Designing a minibinder against a bacterial response regulatory domain

The binder covers a stretch of helices and loops on the target, a bacterial response regulatory domain-containing protein. This surface mixes aromatic rings and prolines with arginines and small polar side chains. The structures and binding effects described here, however plausible, are computed predictions rather than measurements.

Target sequence: MAKKIMVVDDDKEITSYLTQLFKDNGYETVEANDGSEAHDIVAKEKPDLITLDLEMPNEWGPRFYRKLTQNPELKKIPIIVISGLPSNQYAIQKAVASLTKPFDRDELLKIVKQTIG

Starting binder: SEFLNLVNDIPDMARKELAKVFPSKEDAEAFLEEEMKEFGVDKAKPGQKVDPVKLKRLQEAAKVVKAKIAAGQLVSPAEVEILFQNIADIVDQ

Each variant is made from the best design so far, the incumbent, and compared with it. All substitutions are in the binder.

1. Q: Does E34F+A78E leave the predicted affinity intact? A: No, it drops sharply. In the incumbent, Glu34 on helix 2 forms a salt bridge with target Arg63, and Ala78 on helix 4 rests against target Trp60. The variant cannot be placed reliably on the target. Losing a charge pair or crowding a carboxylate against the ring could each be responsible.

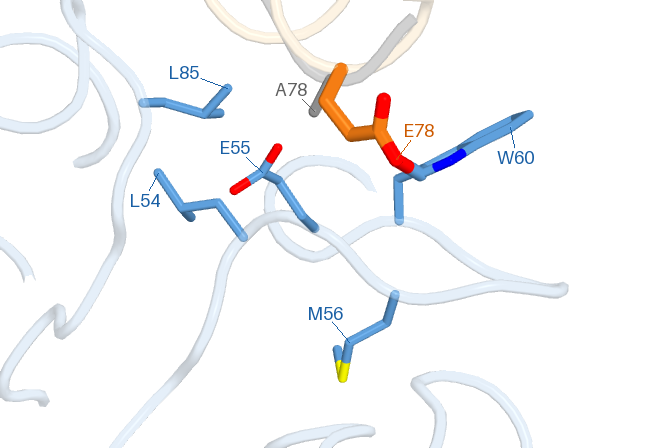
A78E near target Glu55, Trp60 and Leu85, with the old side chain gray, the new one orange and target residues blue. The close-ups each come from a single predicted structure, whose polar contacts are dashed; the discussion ignores those that don't recur across predictions.

2. Q: Is F31W expected to increase affinity? A: No; essentially no change is expected. Either ring at this helix 2 position lies against target Trp60, so the larger one apparently adds little. Phe31 stays.

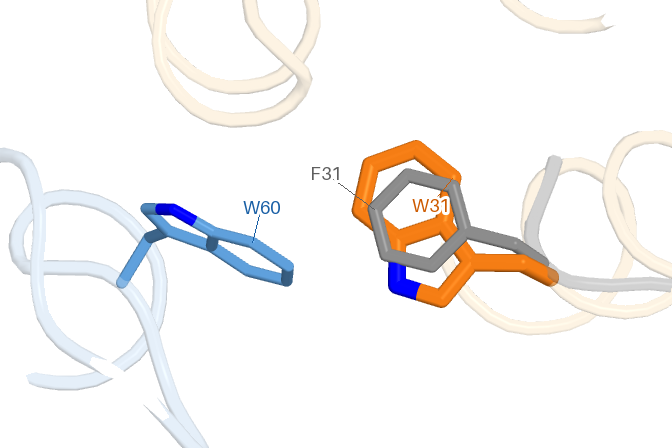
F31W beside target Trp60.

3. Q: Could you say whether the binder is predicted to attach better after I82L+D92L? A: No, far less well. On helix 4, Ile82 nestles against target Ser87, Tyr90 and Ala91, while Asp92 pairs with target Arg66. No dependable complex emerges for the variant. Altered branching at 82 may spoil the fit, and leucine at 92 cannot form a salt bridge.

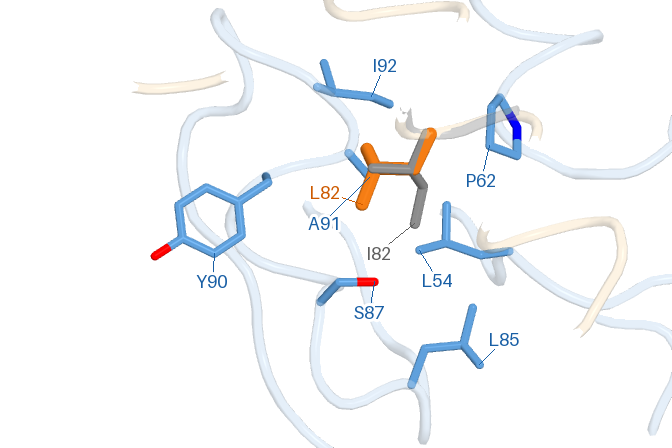
I82L, overlaid on the incumbent's pose, near target Ser87, Tyr90 and Ala91.

4. Q: Does E79D+N86I reduce the modelled affinity? A: Yes, greatly. On helix 4, Glu79 touches target Leu85, and Asn86 hydrogen-bonds to the backbone of target Tyr90. The variant's placement is uncertain. Aspartate has less reach and isoleucine lacks a hydrogen-bonding side chain, either of which might matter.

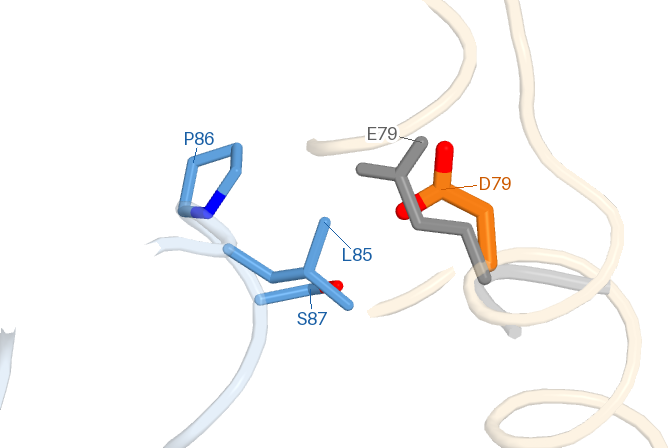
E79D, overlaid on the incumbent's pose, near target Leu85, Pro86 and Ser87.

5. Q: Does D89L+D92Y leave the computed affinity intact? A: No, it drops. On helix 4, Leu89 leans on target Gln93, which Asp89 only grazes. Tyr92 lies against target Arg66 without the salt bridge of Asp92, and binder Phe39 loses its backbone hydrogen bond to that arginine. The added packing seems not to repay these polar losses.

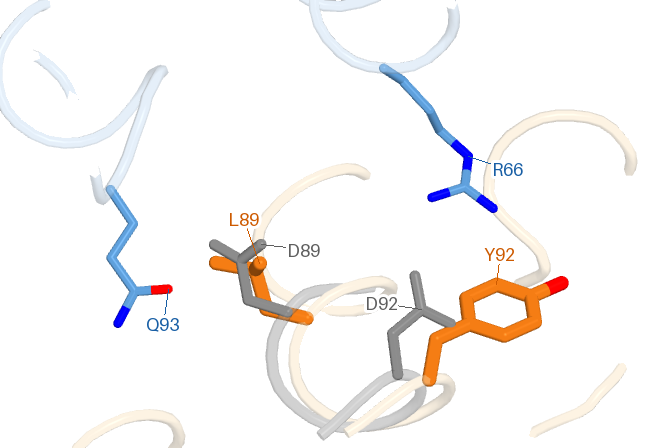
D89L+D92Y with target Arg66 and Gln93.

6. Q: Is P77L expected to increase affinity? A: No; a large decrease is expected. Pro77, at the start of helix 4, sits against target Trp60, and with leucine there is no convincing bound arrangement. Proline's compact, rigid ring may both fit the tryptophan and set the helix's first turn.

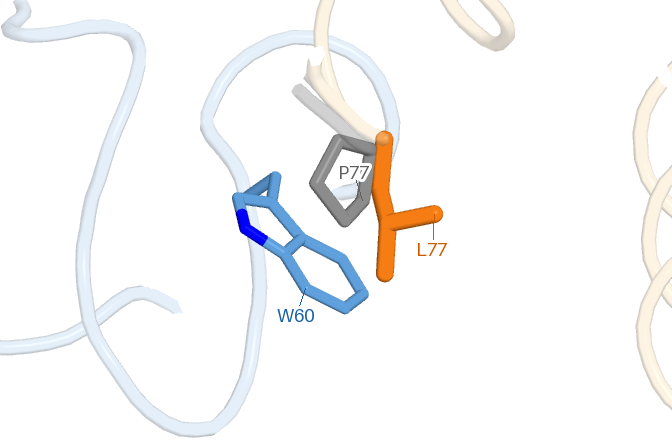
P77L beside target Trp60.

7. Q: After A61Q+D92Y, is the binder predicted to attach better? A: No, much less well. Ala61 on helix 3 contacts target Tyr90, and Asp92 pairs with target Arg66. The variant has no trustworthy placement. Since variant 5 still docks with Tyr92, crowding by Gln61 is a suspect, though it is not tested alone.

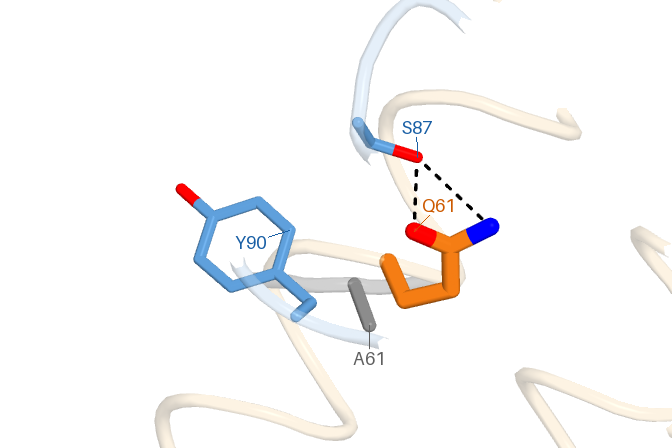
A61Q near target Ser87 and Tyr90.

8. Q: Does F39D+R57Q reduce the predicted affinity? A: Yes, severely. Phe39 on helix 2 covers target Pro62, Arg63 and Arg66. Arg57 on helix 3 lies along target Tyr90 and Gln93 and hydrogen-bonds to the backbone of target Gln89. The new contacts cannot be read reliably, but both replacements are smaller and probably cover less of these patches.

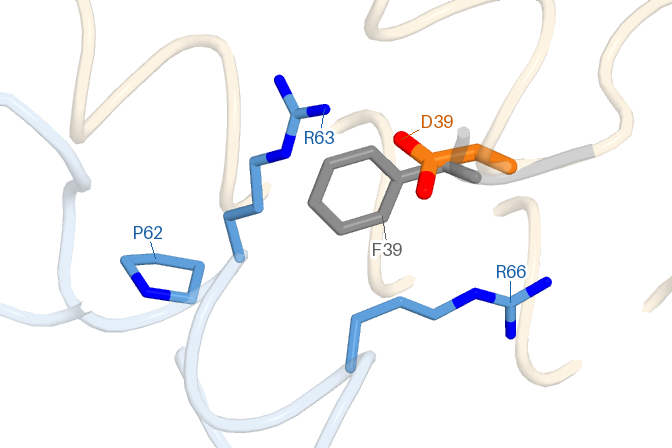
F39D, overlaid on the incumbent's pose, near target Pro62, Arg63 and Arg66.

9. Q: Does V65I+K68Q leave the modelled affinity intact? A: No, it actually increases. On helix 3, Val65 has no lasting target contact, whereas Ile65 reaches target Ser87. Gln68 meets target Pro86 as Lys68 does, and binder Glu79 gains a hydrogen bond to target Ser87. The pair plausibly seats this loop more snugly, and both substitutions are carried forward.

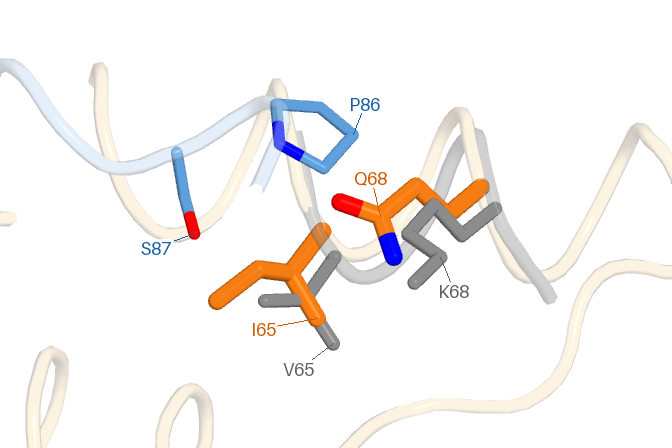
V65I+K68Q with target Pro86 and Ser87.

10. Q: Is P11L+Q85L expected to increase affinity? A: Yes, an increase is expected. On helix 4, Gln85 only brushes target Pro62, Tyr65, Arg66 and Ala91, while leucine settles against the first three. Their rings and aliphatic carbons appear to suit its nonpolar shape. Position 11 on helix 1 has no stable target contact either way, but could contribute through the fold. Both substitutions join the incumbent.

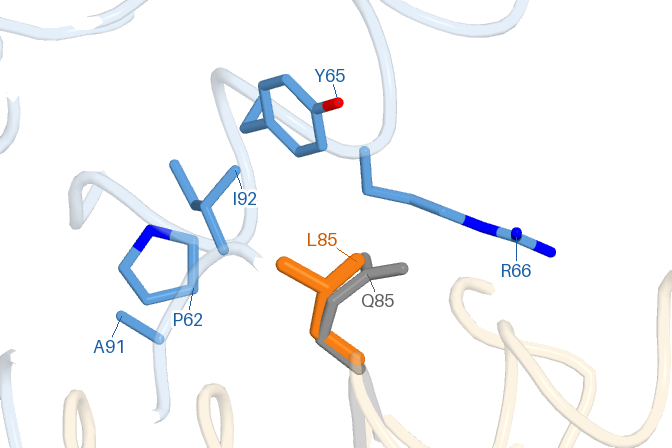
Q85L among target Pro62, Tyr65, Arg66 and Ala91.

11. Q: Could you say whether R57M+L85E is predicted to make the binder attach better? A: No, far less well. Met57 still touches target Tyr90 and Gln93 but lacks the hydrogen bonds Arg57 now makes to the target backbone at Gln89 and Tyr90. Glu85 keeps target Tyr65 and forms a salt bridge with Arg66, but leaves Pro62. Binder Asn86 gains a hydrogen bond to target Gln93, while binder Glu38 and Phe39 lose their backbone bonds to target Arg66. The losses apparently outweigh the gains.

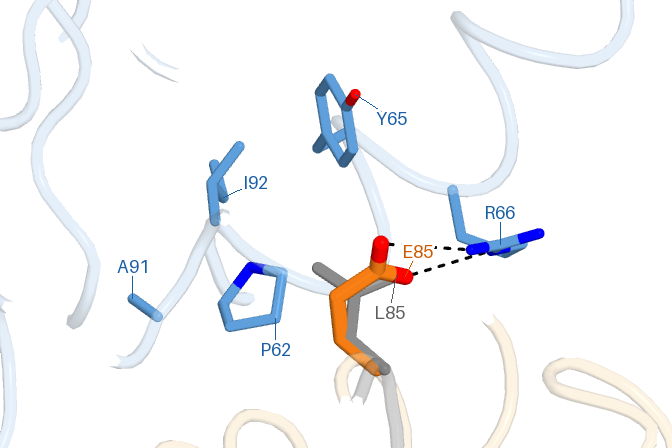
L85E among target Pro62, Tyr65 and Arg66.

12. Q: Does E34Y+R57E reduce the computed affinity? A: Yes, by a wide margin. Tyr34 touches target Arg63 without the salt bridge of Glu34. Of the contacts made by Arg57, Glu57 retains only target Gln93. Binder Lys54 also parts from that glutamine, and binder Ile82 from target Ser87 and Tyr90, suggesting a wider loosening.

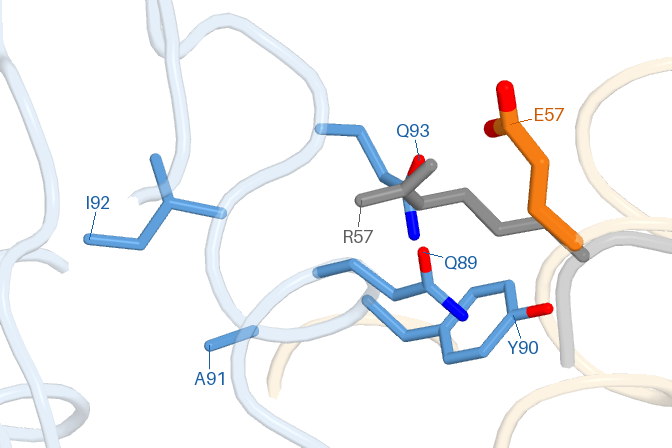
R57E near target Gln89, Tyr90 and Gln93.

13. Q: Does K54L leave the predicted affinity intact? A: No, it actually rises. Both lysine and leucine at this helix 3 position rest on target Gln93, so the contacts do not explain the gain. An uncharged side chain may simply be easier to shield from water here. Binder Leu54 is carried forward.

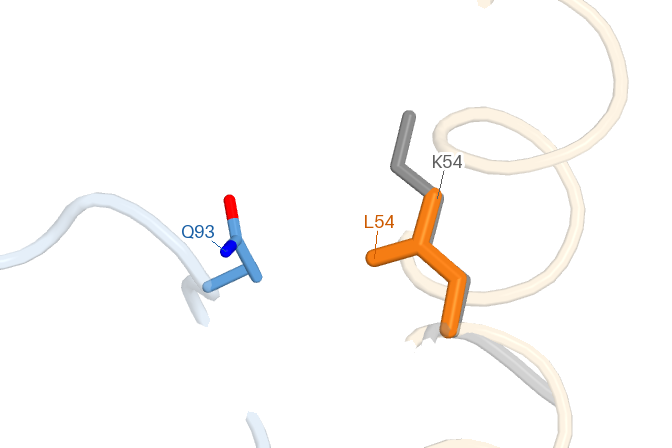
K54L beside target Gln93.

14. Q: Is F39T+P77N expected to increase affinity? A: No; a steep decrease is expected. Where Phe39 spans target Pro62, Arg63 and Arg66, Thr39 scarcely reaches Arg66. Asn77 only skims target Trp60, on which Pro77 sits. Binder Glu38 and Ile65 also lose packing. New links from binder Arg57 to the backbone of target Ile92, and from binder Glu81 to target Arg63, seem unable to compensate.

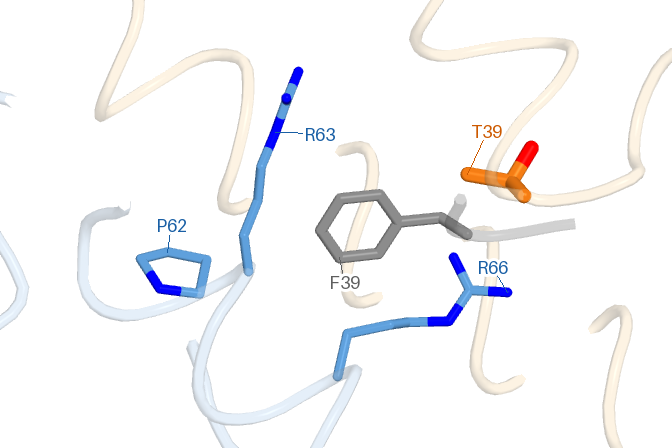
F39T near target Pro62, Arg63 and Arg66.

15. Q: After A61V, is the binder predicted to attach better? A: No, less well. Valine touches target Tyr90 as alanine does, but binder Ile65 loses target Ser87, and binder Ile82 loses both Ser87 and Tyr90. The extra bulk probably props the surfaces apart.

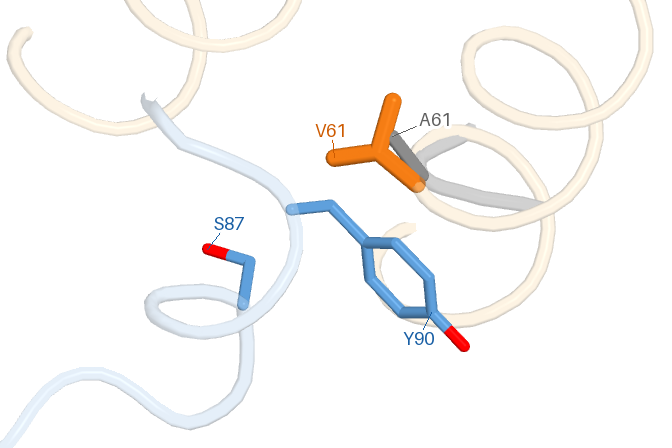
A61V near target Ser87 and Tyr90.

16. Q: Does A78W+L85M reduce the modelled affinity? A: Yes, greatly. Trp78 extends beyond alanine's partner, target Trp60, to target Glu55 and Leu85. Binder Met85 keeps target Tyr65 and Arg66 but misses Pro62. Meanwhile, binder Val64 and Gln68 leave target Pro86, and binder Ile65 leaves target Ser87. The large ring may displace helix 3, although the two substitutions cannot be separated.

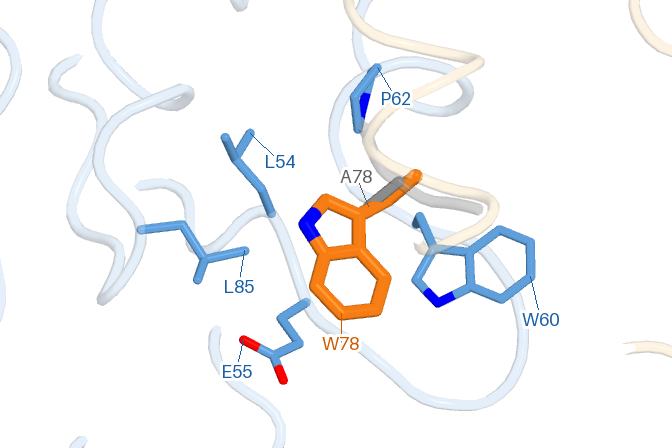
A78W near target Glu55, Trp60 and Leu85.

17. Q: Does L85Y leave the computed affinity intact? A: No, it falls steeply. Tyrosine retains target Tyr65 and Arg66 but trades Pro62 for Ile92. Binder Glu38 loses target Lys67, and binder Leu54 loses target Gln93. The ring seems too large for the space that leucine fills.

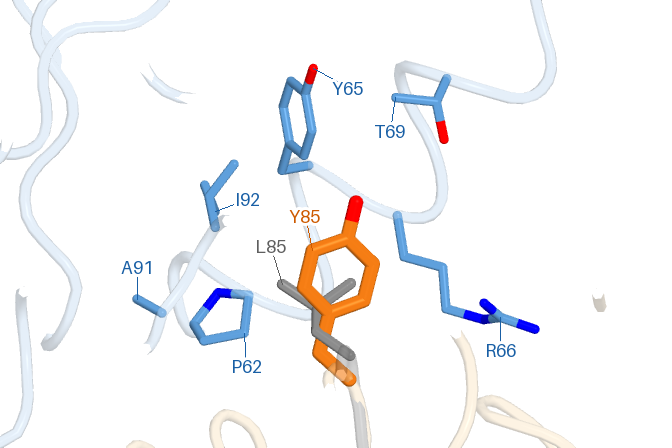
L85Y among target Pro62, Tyr65, Arg66 and Ile92.

The best design overall is variant 13, which carries P11L+K54L+V65I+K68Q+Q85L. It is predicted to bind far better than the starting binder, and its interface is modelled with confidence.

Final binder: SEFLNLVNDILDMARKELAKVFPSKEDAEAFLEEEMKEFGVDKAKPGQKVDPVLLKRLQEAAKVIKAQIAAGQLVSPAEVEILFLNIADIVDQ

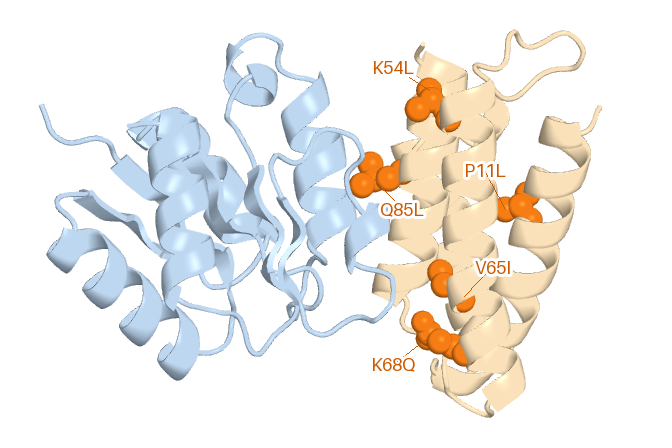
The whole final complex, with the target pale blue, the binder pale orange and the side chains that differ from the start as orange spheres.

Around target Arg63 and Arg66, the predictions favor a binder that combines acidic partners (Glu34, Glu35, Glu38 and Asp92) with nonpolar cover from Phe39 and a leucine at 85. Both nonpolar residues also reach target Pro62, a contact that glutamate, methionine and tyrosine at 85 all lose. Against target Trp60, the favored binder residues are compact Pro77 and Ala78, with either phenylalanine or tyrosine at 31.

Along the target stretch from Pro86 to Gln93, the predictions favor binder Arg57 and Asn86 for hydrogen bonds to the backbone, a small Ala61 against target Tyr90, and aliphatic Leu54, Ile65 and Ile82, accompanied by polar Gln68 and Glu79. Many of these preferences rest on paired substitutions and remain tentative. The predictions argue against added bulk at 61, tyrosine at 85, replacing Pro77, and exchanging established salt bridges or backbone hydrogen bonds for packing alone.